User: The target is a thiamine-binding protein domain-containing protein from Negativicutes. The site spans a strand, neighbouring helices and loops.

Target sequence: MNTLIALCIAPCGTGDEYAADVAEIVDIIRRSGLKSRTNSMFTEIEGEWDEVMSVVKKATFHFAERGIRTEVIMKADIRPGHTNMMTRKVAAVEDILKK

Starting minibinder, 94 residues: GSSSSSSLYFFFFDPKKDKFDEDDLKEALEFAKKQGNKQAVKLIEKLLKSGGSFDAFMDAMKEVFGDEDASFEVFIFRDDDTGSYKVFLVLFNS

Predicted starting complex, target first:
């Protein structure tokens, strides 16, 4: 089933390492080959449920062995039979606003 | 929309054992039954029956949400003192 998520996984620590730690998470997501888009707050990911959730699991527990405090925020939008919701959701809103 | 309600469920997860806390799951099940949330009841019952691993949680969600448009939210916070995870799940009543 098509799965679109917005995901934020961030360490709670010193500012010196924050960006490097977040980059490790984004690297995991990008190496998955799933469609993704990173903004200032979240990384959006879209694909099949099993593939998306495999990436979420790996990213969520990435820092477990280092004892780093982490926060995970995820919002999921499940649309069976749909594709490219990452783009189409925004386009639908923009079309309404132009009318 | 505004006619649907949401329910919040809380579980500790032990990453070393790969298990959600069984007492938390039983408490959540009782709460879900009281709320009449059939999706939440189905999800938590499957998780209890399967041994409560993180993979079992994802599989249970797949089965519960697989046929219809759905949304849910997950928040996870690692506890510095114990290394366990606080997992919050937000589900909507149908």
């Amino acid at each position: 089933m098509n799965t679109l998520i917005a995901l934020c996984i961030a360490p709670c620590g010193t500012g010196d390492e924050y960006a490097a730690d977040v980059a490790e998470i984004v690297d995991i997501i990008r190496r998955s080959g799933l469609k993704s888009r990173t903004n200032s707050m979240f990384t959006e990911i879209e694909g099949e449920w099993d593939e998306v959730m495999s990436v979420v699991k790996k990213a969520t527990f990435h820092f477990a062995e280092r004892g780093i405090r982490t926060e995970v925020i995820m919002k999921a939008d499940i649309r069976p039979g749909h594709t490219n919701m990452m783009t189409r959701k925004v386009a639908a809103v923009e079309d309404i606003l132009k009318k | 929309g505004s006619s649907s309600s949401s329910s919040l469920y809380f579980f500790f997860f032990d990453p070393k054992k790969d298990k959600f806390d069984e007492d938390d799951l039983k408490e959540a099940l009782e709460f879900a039954k009281k709320q009449g949330n059939k999706q939440a009841v189905k999800l938590i019952e499957k998780l209890l029956k399967s041994g409560g691993s993180f993979d079992a949680f994802m599989d249970a969600m797949k089965e519960v949400f697989g046929d219809e448009d759905a949304s849910f939210e997950v928040f996870i916070f690692r506890d510095d003192d114990t290394g366990s995870y606080k997992v919050f799940l937000v589900l909507f009543n149908s």

How do they meet?

Model: Every structure and binding outcome here is a computational prediction, with nothing measured. The binder's third strand pairs through backbone hydrogen bonds with target T70, V72, M74, A76 and I78, while its third helix lies against target W49, D50, M53, K57 and F61. Each variant is built on and compared with the reference, the best design so far.

User: How would the binder replacements F72T/R78K/D80M change the interaction?

Model: They would weaken it greatly, according to the prediction, which finds no reliable pose. Binder F72 originally rests against target W49, M74, A76 and I78, R78 against target G67, and D80 against target R69. Losing the large ring may matter, but its effect isn't isolated.

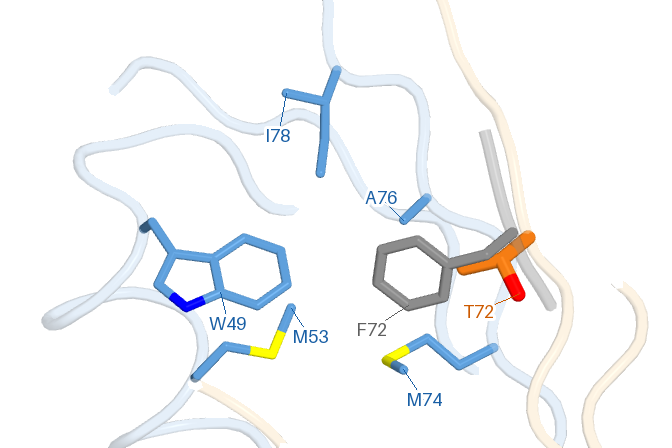
F72T near target W49, M74, A76 and I78, with the old side chain gray, the new one orange and target residues blue. These views use one predicted model apiece and draw its polar contacts as dashes; the text counts only contacts that most of the models share.

User: How would you describe the impact of V74P on binding?

Model: Strongly negative, most likely, with no dependable complex predicted. Binder V74 touches target M74, and their backbones hydrogen-bond. Proline lacks an amide hydrogen and constrains the backbone, so it probably disrupts the strand pairing.

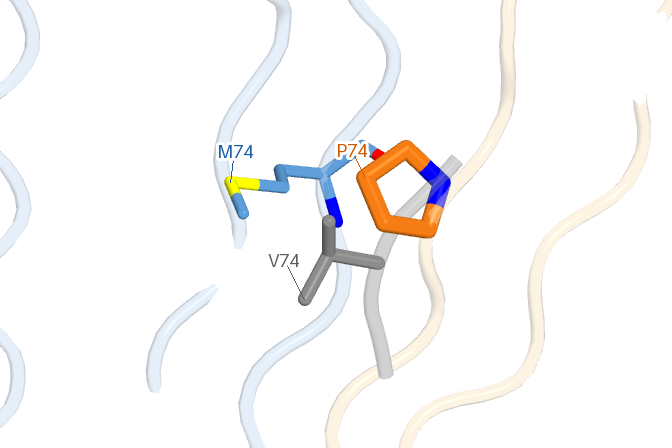
V74P beside target M74.

User: Comment on whether I76F/Y85W favours or disfavours binding.

Model: It disfavours predicted binding. Binder F76 keeps isoleucine's backbone bond and packing with target V72, while binder W85 reaches target T60 and A64 as well as F61. Contacts also appear elsewhere, so the contacts alone don't explain the decline.

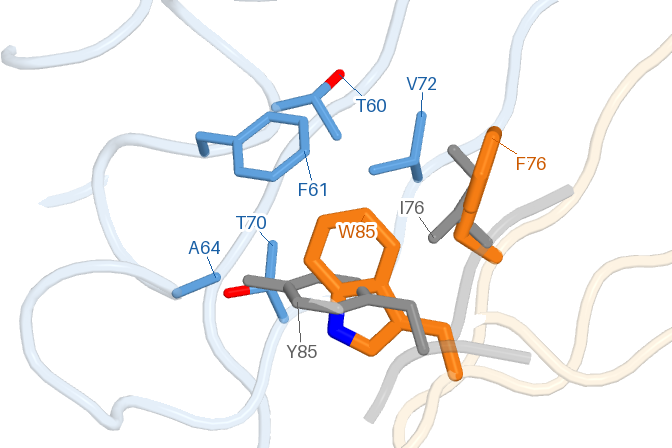
I76F/Y85W with target T60, F61, A64 and V72.

User: What would I76N/D80M do to the interaction?

Model: It is predicted to weaken it sharply, leaving the binder's placement uncertain. Polar asparagine plausibly suits the hydrophobic target V72 less well than isoleucine does. However, D80M also removes a negative charge beside target R69, and either could contribute.

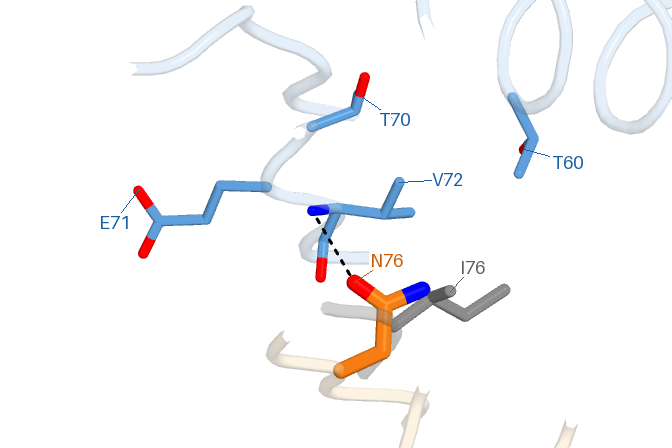
I76N near target T60, T70, E71 and V72.

User: What impact would K62H/F75V have?

Model: A very negative one, in the prediction, and no clear pose emerges. In the reference, binder K62 lies against target W49 and forms a salt bridge with D50, while binder F75 covers target I73. Shorter, mostly neutral histidine and smaller valine may each be poor substitutes.

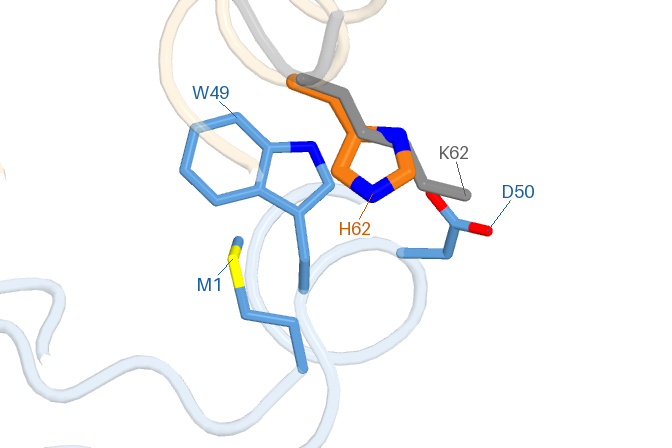
K62H with target M1, W49 and D50.

User: Does I76L favour or disfavour binding?

Model: It disfavours binding as modelled. Leucine retains the backbone bond and packing with target V72, and even adds target T60. The contacts offer no explanation, though isoleucine's branching next to the backbone may suit a strand better.

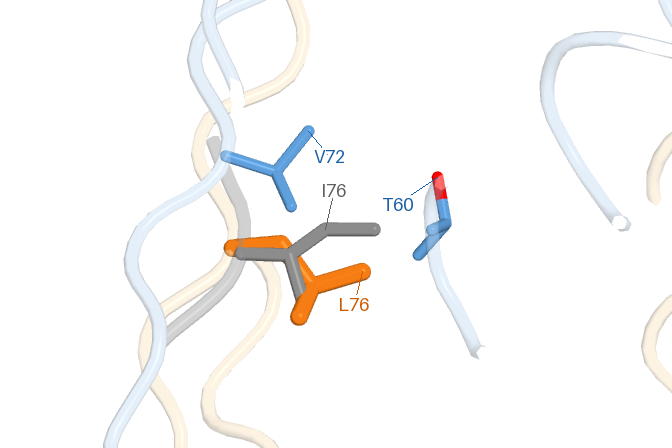
I76L beside target T60 and V72.

User: How would F54Y/F75K change the interaction?

Model: It would be expected to weaken it considerably. Binder Y54 still meets target K57 and F61, and binder K75 still meets target I73. Binder D69 gains a salt bridge to target R79, but binder M58 and F72 lose touch with target K57 and M74, respectively. Added polarity at hydrophobic contacts may be costly, though neither replacement is tested alone.

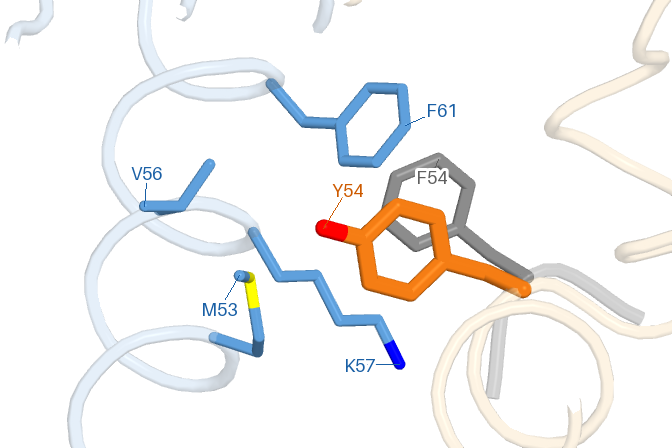
F54Y near target M53, V56, K57 and F61.

User: How would you describe the impact of K62W/E73D/F75V?

Model: Strongly negative, by the prediction. Binder W62 keeps contact with target W49 but loses the salt bridge to D50. Binder D73 preserves the bridge to target K75, while binder V75 leaves target I73 and only grazes V72. The lost charge pair and reduced hydrophobic cover are both plausible causes.

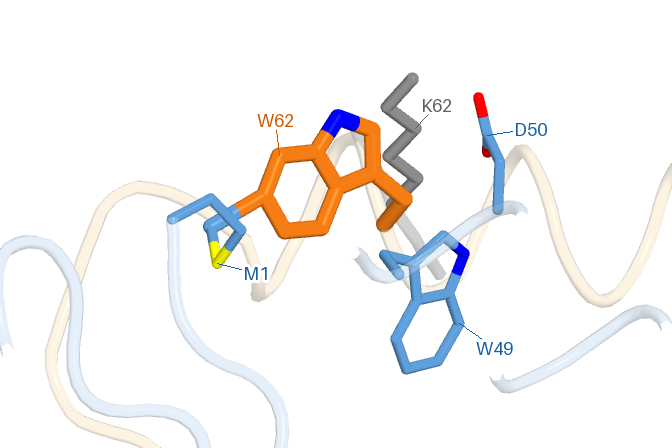
K62W with target M1, W49 and D50.

User: Comment on whether A70W/V74R/R78I favours binding.

Model: It heavily disfavours predicted binding, and no trustworthy arrangement results. The original residues make backbone bonds to target I78, M74 and T70, respectively. Extra bulk at binder position 70 or a charge against target M74 could upset that pairing, but the effects can't be separated.

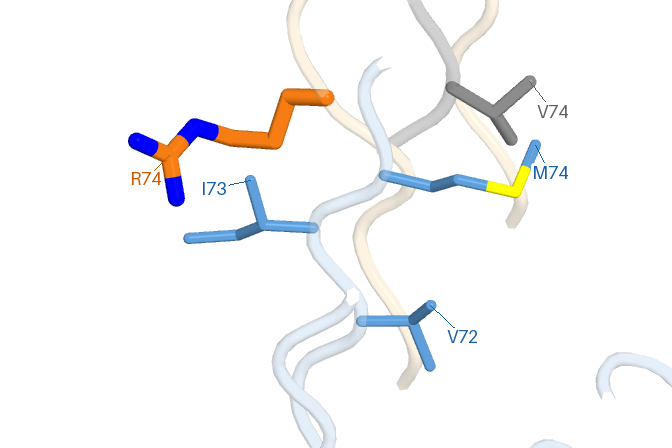
V74R, laid onto the earlier design's pose, with target V72, I73 and M74.

User: How would F54W alter the interaction?

Model: It would strengthen it, according to the prediction, so this variant becomes the reference. Tryptophan contacts target K57 and F61 just as phenylalanine does, while binder M58 loses contact with target K57. With no new partner, the gain may come from the broader ring covering the same patch more fully.

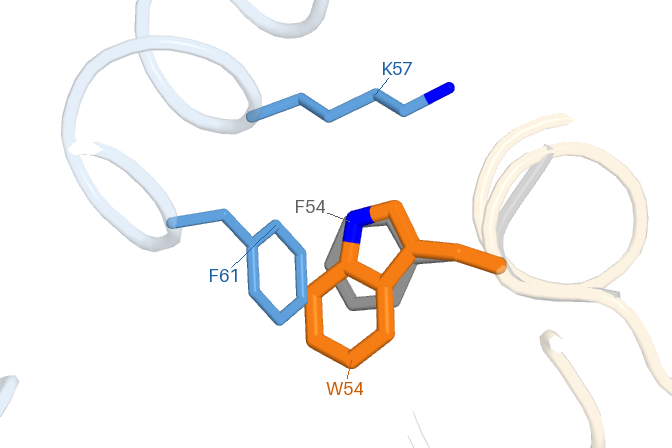
F54W beside target K57 and F61.

User: What is the impact of M58F/S71T/V74L?

Model: Positive, the prediction suggests, and all three replacements join the reference. Binder F58 keeps its backbone hydrogen bond with target W49 and contact with M53, and now also rests against W49. Binder T71 hydrogen-bonds to the backbone of target A76, which serine only brushes. Binder L74 maintains valine's contacts with target M74.

Elsewhere, binder W54 reaches target T60, and binder F65 reaches target M1 and W49. Fuller packing and the added bond may both help, but no single replacement can be credited.

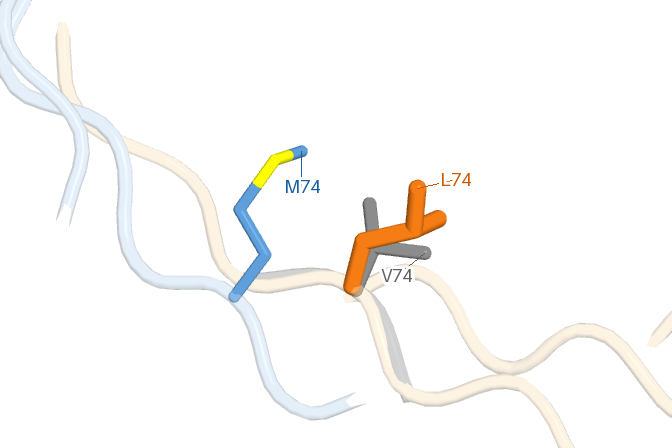
V74L beside target M74.

User: Does F72V/D80Y favour or disfavour binding?

Model: It strongly disfavours computed binding. Binder V72 keeps the backbone bond to target A76 but loses the ring's packing against target W49, M74, A76 and I78. Binder Y80 still touches target R69, and some of the binder helix's contacts disappear. Valine probably leaves the hydrophobic pocket underfilled, although D80Y may contribute.

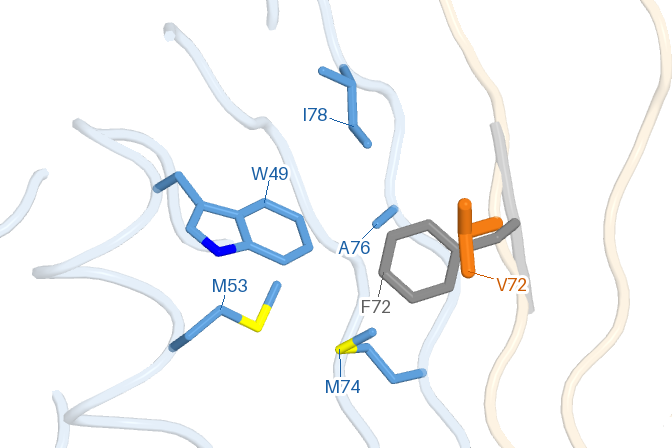
F72V among target W49, M74, A76 and I78.

User: How would D55E/L74V/R78K change the interaction?

Model: It is predicted to weaken it. Binder E55 retains the salt bridge to target K57, and binder V74 the contacts with target M74. Binder K78 merely leans on target R69, giving up arginine's hydrogen bonds to the backbones of target A64, I68 and T70. That loss may matter, as may the lost bond from binder T71 to target A76 and the lost packing around target T60.

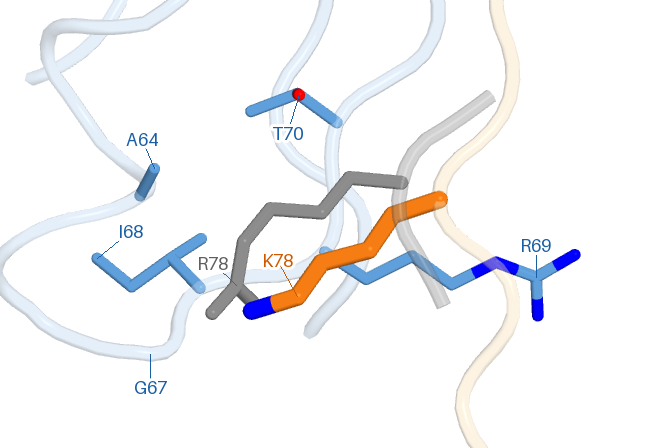
R78K near target A64, I68, R69 and T70.

User: How would you describe the impact of R78Y/D80P?

Model: Positive, as modelled, making this variant the reference. Binder Y78 keeps the backbone bond to target T70 and lies against target A64, G67 and I68, without arginine's other hydrogen bonds. Binder P80 touches target G67 as well as R69, and binder D79 and D81 both gain salt bridges to that arginine. The ring may fit this surface while proline steadies the binder's loop, but their shares are unknown.

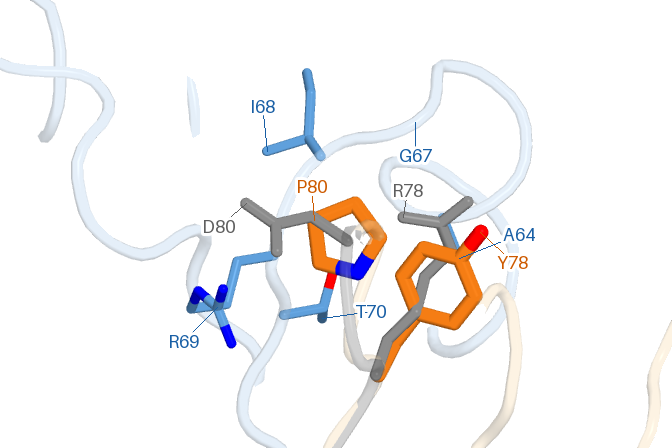
R78Y/D80P with target A64, G67, I68, R69 and T70.

User: Comment on whether L74M/D79E favours or disfavours binding.

Model: It does neither appreciably in the prediction, so the reference stays. Methionine preserves leucine's backbone bond and packing with target M74, and glutamate preserves the salt bridge to target R69. Both replacements conserve the chemistry, which probably explains the similar result.

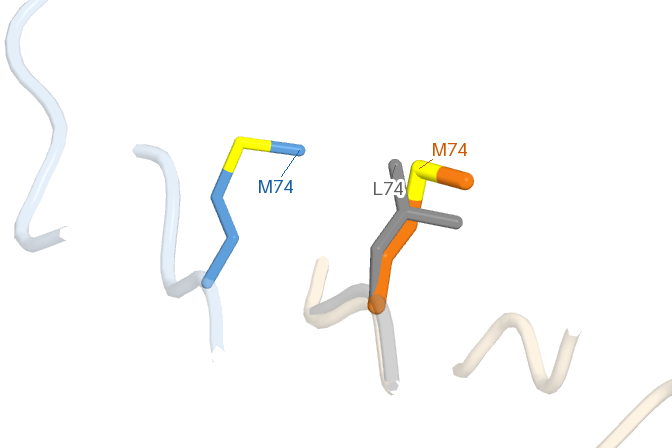
L74M beside target M74.

User: What would A70V/F72M/I76F do to the interaction?

Model: It would be expected to weaken it greatly. All three keep their backbone bonds, but binder V70 stops packing against target I78, binder M72 retains only target A76, and binder F76 keeps target V72 while losing T60. Binder F65 also parts from target M1 and W49. Strand pairing apparently needs well-fitted side chains too.

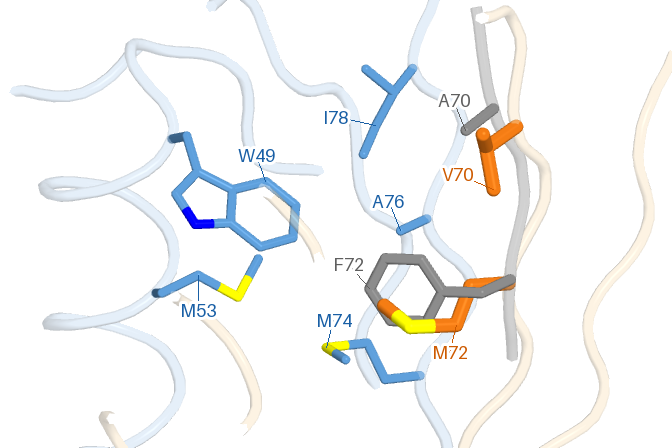
A70V/F72M near target W49, M74, A76 and I78.

User: Which design comes out best, and what does this target want?

Model: The design carrying F54W/M58F/S71T/V74L/R78Y/D80P, which has a confidently modelled interface and far better predicted binding than the start.

Its sequence: GSSSSSSLYFFFFDPKKDKFDEDDLKEALEFAKKQGNKQAVKLIEKLLKSGGSWDAFFDAMKEVFGDEDATFELFIFYDPDTGSYKVFLVLFNS

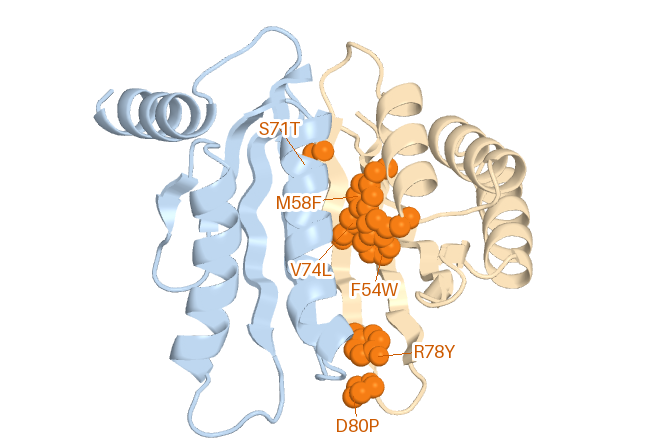
The whole final complex, with the target pale blue, the binder pale orange and side chains that differ from the start as orange spheres.

The predictions favour a binder strand paired to the target through positions 70, 72, 74, 76 and 78. Along it, they prefer phenylalanine at 72 for the pocket around target W49, leucine or methionine at 74, and isoleucine at 76. They also favour binder Y78 together with P80, with acidic neighbours facing target R69.

On the binder's helix, they favour tryptophan at 54 against target K57 and F61. Phenylalanine at 58, against target W49 and M53, is supported as part of a set with binder T71 and L74. Binder K62, paired with target D50, and binder F75, over target I73, appear worth keeping, though that evidence comes from combined replacements.

They argue against proline at binder position 74 and, less directly, against shrinking F72 or F75 or putting polar or charged side chains at 74 through 76. Even leucine at 76 lowers predicted binding while touching more of the target, so added contacts alone are a poor guide.